Swapping side chains in a nanobody against a winged helix protein

The surface this nanobody covers combines exposed backbone, hydrophobic side chains and a cluster of positive charges, spread over helices and loops. It belongs to a winged helix-turn-helix domain-containing protein from the Rhizobium/Agrobacterium group.

Target: MTTKIERIRQHFLSGRSLTQLEAIGLYGAFRLAARVHELKASGMKIDTKMKEDPNGSPYAEYSLRSARVR

Starting binder: EVQLVESGGGLVQPGGSLRLSCAASGFTISNYNLSWVRQAPGKGLEWIGTIQTSGSIYYNPSLKSLVTISRDNSKNTLYLQMNSLRAEDTATYYCAAFDQYGDDPYDPRRGYWGQGTTVTVSS

In silico complex, binder last:
């Protein structure tokens, strides 16, 4: 069986972004920021993009860092 | 035995509406966070929305104007109303139930999932 943190890792490796609400709804993962911290500690390059919902409340959207060539 | 069964899928014309049902047995749905999730052919899972045990409902912002989630505790059933359907909404639609206390990152349990019901939007 694949663990919650492994499911989140595969989500990012597939090129998709992830928010806290999506993590709850897809994986039952109620503390996405903690999982992201753990994945970063294991070497994943995960960026955070701050967004606003329609009510003006901020939320984080996480995704793998894209490689850039200057 | 725990079971979730989605129904109500089928062929619908663009612009149409459809109501999906998710009947639960073997557990009381009001004790779980309940989600609708879809998977278009060749794509990953896309979260539609979640109703929490509290009754609070959260939606994918991209879909919020098109969908409504409700639950009927007396029938132990979760519903998804979809309106203004487009070809891009063609997918298999799943319901899922998650224990609100299961935030162990190494927990192998996936939650309870239905088999899915297929919605095809085509003229």
């Amino acid at each position: 069986m694949t663990t919650k943190i492994e499911r989140i890792r595969q989500h990012f490796l597939s090129g998709r972004s992830l928010t806290q609400l999506e993590a709850i709804g897809l994986y039952g993962a109620f503390r996405l920021a903690a999982r992201v911290h753990e994945l970063k500690a294991s070497g994943m390059k995960i960026d955070t993009k701050m967004k606003e919902d329609p009510n003006g409340s901020p939320y984080a959207e996480y995704s793998l860092r894209s490689a850039r060539v200057r | 035995e725990v079971q979730l069964v989605e129904s109500g899928g089928g062929l619908v014309q663009p612009g149409g509406s459809l109501r999906l049902s998710c009947a639960a047995s073997g557990f009381t749905i009001s004790n779980y966070n309940l989600s609708w999730v879809r998977q278009a052919p060749g794509k990953g899972l896309e979260w539609i929305g979640t109703i929490q045990t509290s009754g609070s409902i959260y939606y994918n912002p991209s879909l919020k104007s098109l969908v409504t989630i409700s639950r009927d505790n007396s029938k132990n059933t979760l519903y998804l109303q979809m309106n203004s359907l487009r070809a891009e909404d063609t997918a298999t639609y799943y319901c899922a139930a998650f224990d609100q206390y299961g935030d162990d990152p190494y927990d192998p349990r996936r939650g309870y999932w239905g088999q899915g019901t297929t919605v095809t939007v085509s003229s």

All structures and binding effects here are computed predictions, not measurements. Numbering runs sequentially along each chain, without an antibody scheme. Every swap is in the binder, and each mutant is built on and compared with the reference, the best design so far.

1. Q: What would you expect from Ser35→Arg in CDR1 with Phe98→Gln in CDR3? A: Expect weaker binding. In the reference, Ser35 hydrogen-bonds to the backbone of target Gly25, and Phe98 lies against target Gly25, Tyr27 and Gly28. The mutant cannot be placed reliably. Crowding by arginine or loss of the aromatic ring could be responsible.

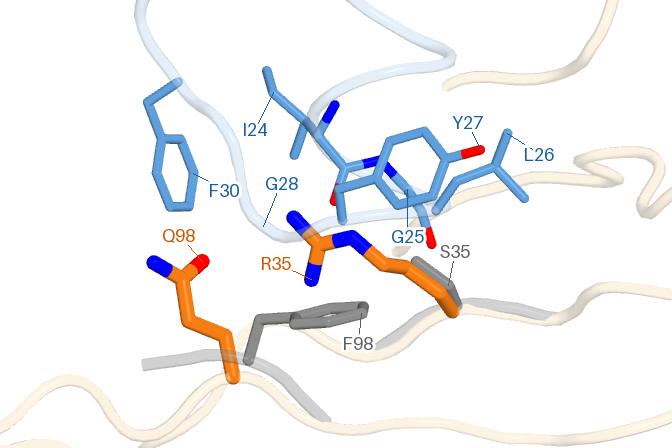
Ser35→Arg and Phe98→Gln on the reference pose near target Gly25 and Tyr27, with old side chains gray, new ones orange and target residues blue. Throughout, dashed lines are the polar contacts of just the one model drawn; the text goes by what most predictions agree on, which may be fewer bonds.

2. Q: Do Asn33→Val in CDR1 and Arg110→Asn in CDR3 cost us any binding? A: No, predicted binding improves greatly, and this becomes the reference. Position 33 still touches target Phe30, and position 110 target Arg7, while binder Asp103 gains a salt bridge to target Lys4. Valine may suit the aromatic neighbour better, and asparagine removes a positive charge beside another, but their contributions cannot be separated.

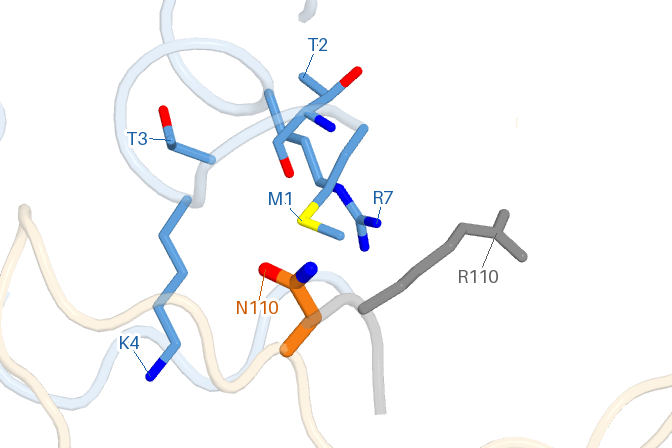
Arg110→Asn with target Lys4 and Arg7.

3. Q: Does Gln52→Leu in CDR2 with Asp103→Trp in CDR3 raise, lower or preserve binding? A: It lowers predicted binding sharply. Gln52 has no lasting contact, but Asp103 forms salt bridges with target Lys4 and Arg35 and hydrogen-bonds to the target backbone at Phe30 and Arg31. The mutant's position is uncertain, and losing that carboxylate is the likelier cause.

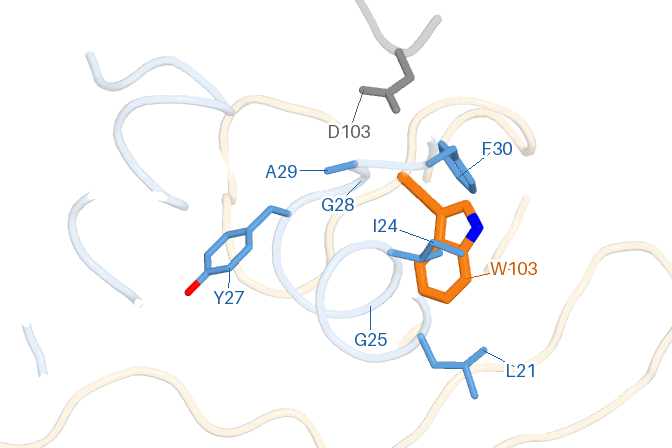
Asp103→Trp on the reference pose, with target Ala29 and Phe30.

4. Q: Do Asp99→Gly and Pro105→Ala, both in CDR3, disrupt association? A: Yes, modelled association weakens. Pro105 rests against target Arg35 and Glu38, whereas alanine holds no contact. Position 99 only grazes target Phe30 either way. Binder Asp104 gains a salt bridge to target Arg35 as Asp103 loses its bridge to target Lys4. Either swap might loosen the loop.

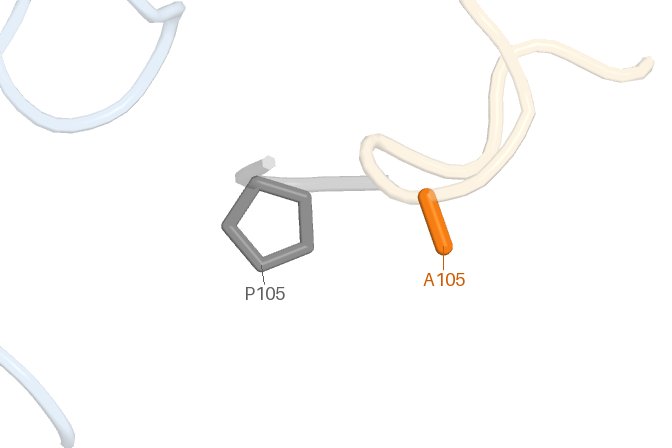
Pro105→Ala, with the old binder laid onto the new pose.

5. Q: How would you characterise Phe98→Met with Asp104→Thr in CDR3? A: Very unfavourable: predicted binding suffers badly. Phe98 covers target Leu26, Tyr27, Gly28 and Phe30, while Asp104 has no consistent partner. No dependable complex emerges. Flexible methionine may be a poor substitute for a flat ring, though removing an acid near a positive surface could also matter.

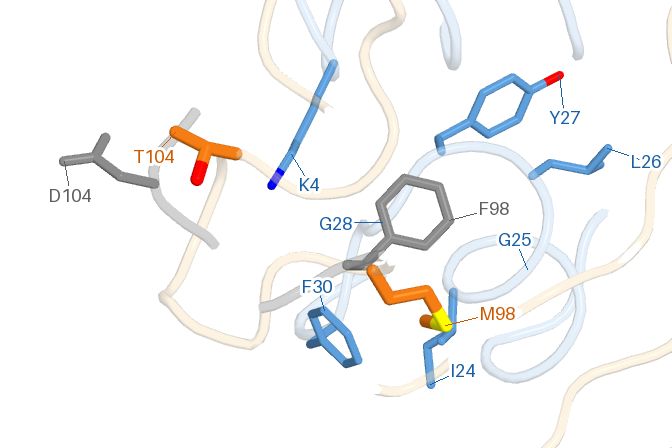
Phe98→Met and Asp104→Thr on the reference pose, with target Lys4, Tyr27 and Phe30.

6. Q: How is binding affected by Phe98→Tyr with Asp103→Ala? A: Very negatively, in the prediction. The binder finds no convincing placement. Alanine cannot reproduce aspartate's salt bridges to target Lys4 and Arg35, and tyrosine brings a hydroxyl to the patch around target Gly28, where it may not fit.

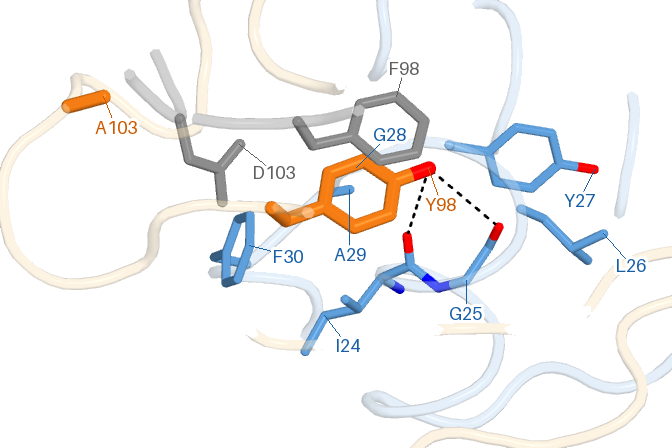
Phe98→Tyr and Asp103→Ala with target Tyr27, Gly28 and Phe30.

7. Q: What would you expect from Gln52→Phe in CDR2? A: Expect stronger binding; this mutant becomes the reference. Where glutamine makes no stable contact, phenylalanine reaches target Leu21 and Ile24, probably burying hydrophobic helix surface. Elsewhere, binder Pro105 gains backbone hydrogen bonds with target Lys4 and Ile5, and Asp103 stops touching target Ala29.

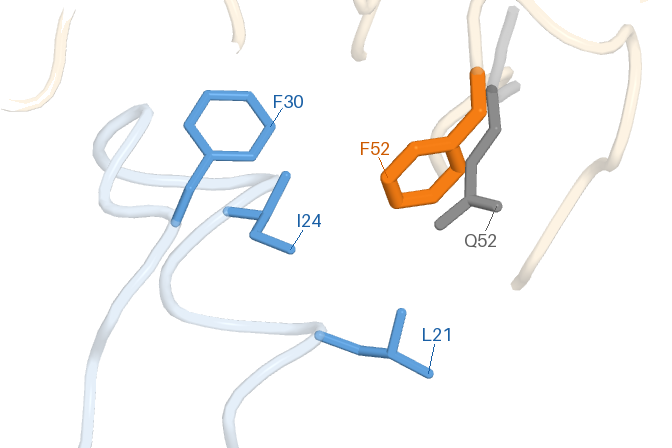
Gln52→Phe with target Leu21, Ile24 and Phe30.

8. Q: Does Ser35→Thr in CDR1 cost us anything? A: No, predicted binding holds, and the reference keeps serine. Both residues touch target Gly25 and hydrogen-bond to its backbone, suggesting that either small hydroxyl side chain serves. Binder Asn110 loses contact with target Arg7 without an evident penalty.

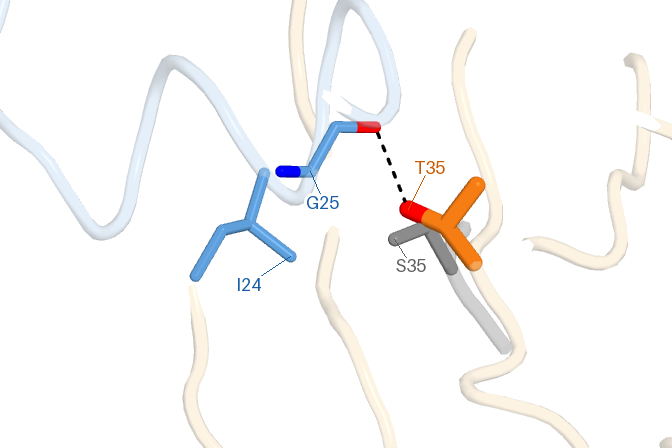
Ser35→Thr with target Ile24 and Gly25.

9. Q: Does Pro105→Leu with Pro108→Tyr in CDR3 raise, lower or preserve binding? A: It roughly preserves computed binding, so the reference stands. Leucine gives up the backbone bonds to target Lys4 and Ile5, and binder Tyr106 also leaves Ile5. Position 108 shifts from target Met1 to Thr3. Binder Asp104 may compensate through a new salt bridge to target Lys4 and a hydrogen bond to the backbone of target Phe30.

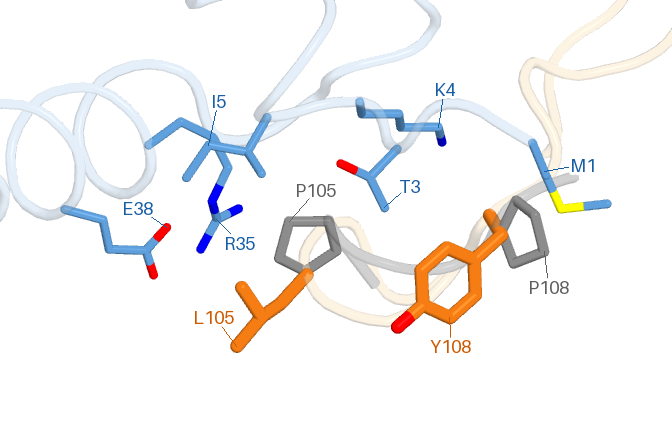
Pro105→Leu and Pro108→Tyr with target Met1, Thr3, Lys4 and Ile5.

10. Q: Does Gln100→Pro in CDR3 disrupt association? A: No, modelled association is essentially unaffected, and glutamine stays. Both residues lean on target Phe30, so this contact apparently does not need glutamine's amide.

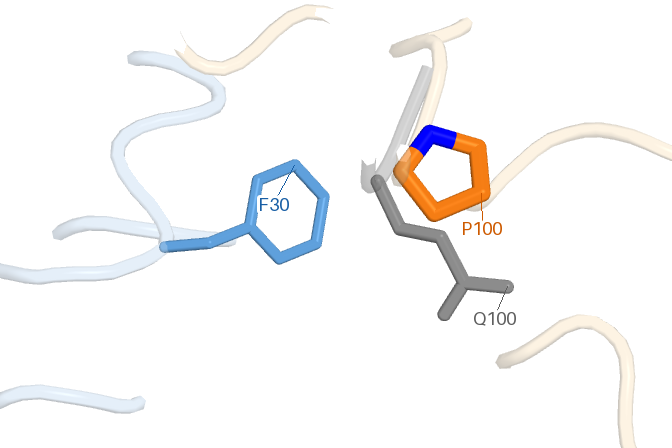
Gln100→Pro with target Phe30.

11. Q: How would you characterise Tyr58→His in CDR2 with Asp103→Ala? A: Very unfavourable: predicted binding falls steeply. In the reference, Tyr58 contacts target Leu21, and Asp103 pairs with target Arg31 and Arg35. The mutant has no trustworthy pose. The missing charge is again a suspect, although histidine may also cover the leucine less well.

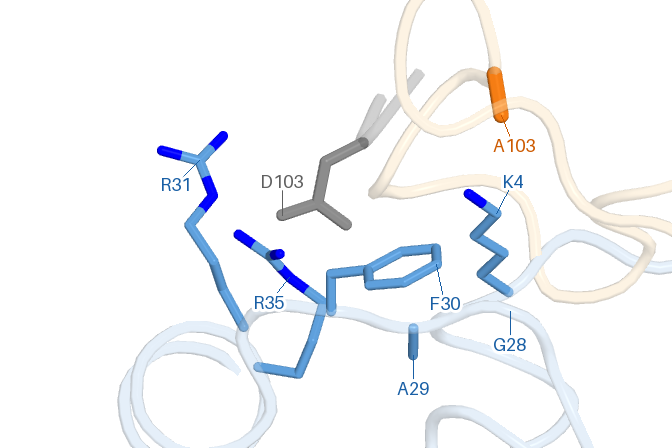
Asp103→Ala on the reference pose, with target Lys4, Arg31 and Arg35.

12. Q: How is binding affected by Ser35→Phe with Pro105→Tyr? A: Very negatively, as computed. Ser35 sits against target Gly25, and Pro105 against target Ile5 and Arg35. With large rings at both sites, the binder cannot be positioned with confidence. Crowding is plausible, and phenylalanine also lacks serine's hydrogen-bonding hydroxyl.

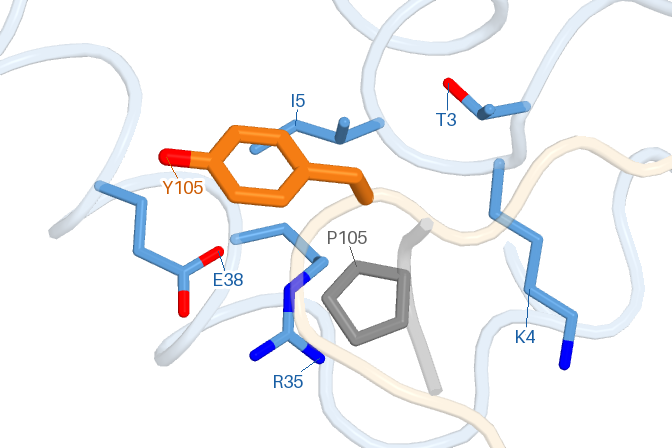
Pro105→Tyr on the reference pose, with target Lys4, Ile5 and Arg35.

13. Q: What would you expect from Phe98→Trp with Gly102→Glu in CDR3? A: Expect stronger binding; both swaps enter the reference. Tryptophan keeps the contacts with target Tyr27, Gly28 and Phe30, adds Leu26, and hydrogen-bonds to the target backbone at Ile24 and Gly25. Position 102 retains its backbone hydrogen bond to target Lys4. The contacts point to tryptophan's larger ring and NH group, but glutamate's charge may contribute.

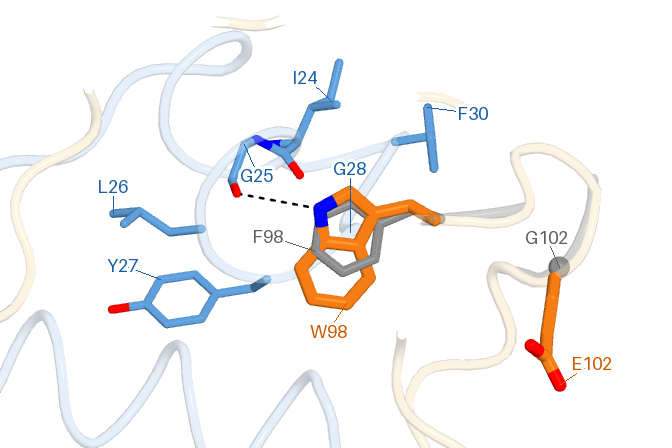
Phe98→Trp and Gly102→Glu with target Ile24, Gly25, Leu26 and Phe30.

14. Q: Does Asp99→His in CDR3 cost us anything? A: Yes, some predicted binding is lost. Either residue merely brushes target Phe30, yet binder Glu102 loses its backbone bond to target Lys4. Aspartate may support the loop's shape or charge, which would also fit the earlier mutant carrying glycine here.

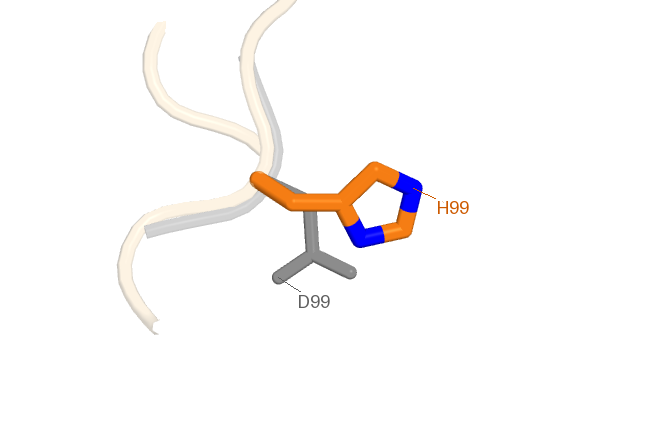
Asp99→His in close-up.

15. Q: Does Glu102→Asp with Asp103→Trp raise, lower or preserve binding? A: It lowers predicted binding severely. In the reference, Glu102 bonds through its backbone to target Lys4, while Asp103 pairs with target Lys4 and Arg31 and grips the target backbone at Phe30 and Arg31. No reliable pose remains, suggesting that an aspartate next door cannot rescue tryptophan at 103.

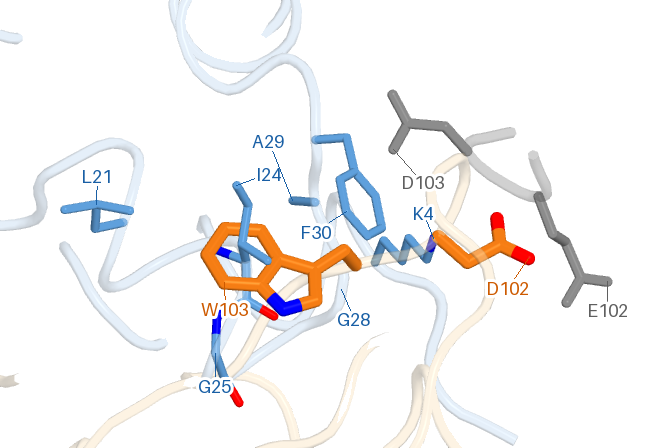
Glu102→Asp and Asp103→Trp on the reference pose, with target Lys4 and Phe30.

16. Q: Does Pro108→Leu in CDR3 disrupt association? A: Yes, modelled association weakens, so proline stays. Both residues touch target Met1, and the contacts do not explain the difference.

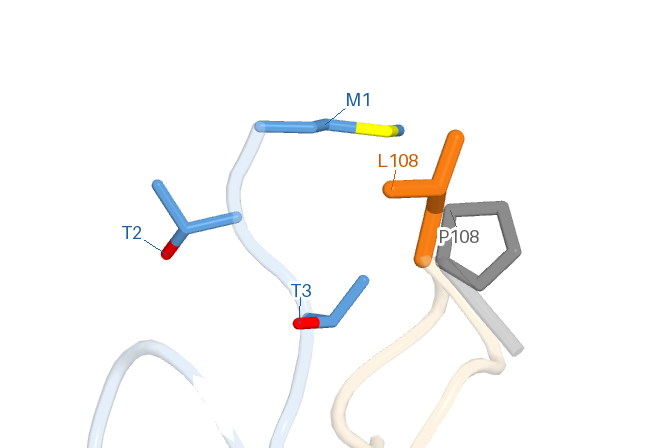
Pro108→Leu with target Met1, Thr2 and Thr3.

The best design is mutant 13, carrying Asn33→Val, Gln52→Phe, Phe98→Trp, Gly102→Glu and Arg110→Asn. Its predicted binding is far better than the start's, with moderate confidence in the modelled interface.

Final binder: EVQLVESGGGLVQPGGSLRLSCAASGFTISNYVLSWVRQAPGKGLEWIGTIFTSGSIYYNPSLKSLVTISRDNSKNTLYLQMNSLRAEDTATYYCAAWDQYEDDPYDPRNGYWGQGTTVTVSS

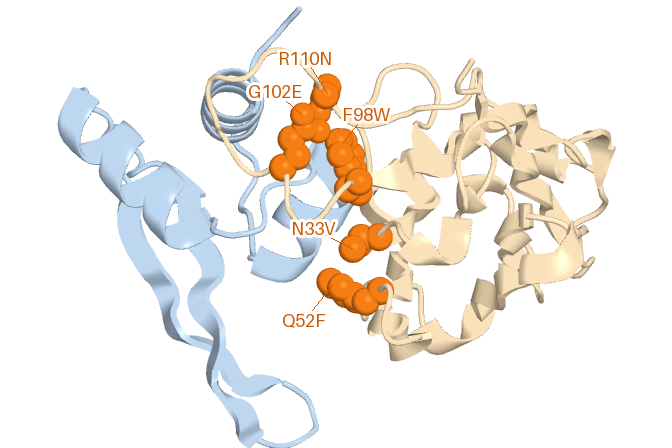
The final complex, with the target pale blue, the binder pale orange and side chains that differ from the start as orange spheres.

The predictions favour a binder that meets this target's hydrophobic patches with aromatic rings: Phe52 against target Leu21 and Ile24, and Trp98 across target Leu26 to Gly28 and Phe30. Binder Val37, Trp47 and Tyr58 extend that cover. Beside target Gly25, binder position 35 does best with a small hydroxyl side chain, serine or threonine.

They also favour Asp103 facing the target's Lys4, Arg31 and Arg35 cluster. Every mutant lacking it fares far worse, although each carries a second swap. Val33 with an uncharged Asn110 is supported as a pair, as is Trp98 with Glu102. Position 100 tolerates proline, while Asp99 and Pro108 are worth keeping despite their modest contacts. The predictions argue against bulk at binder position 35, a non-aromatic residue at 98, loss of the acid at 103 and, probably, positive charge beside target Arg7.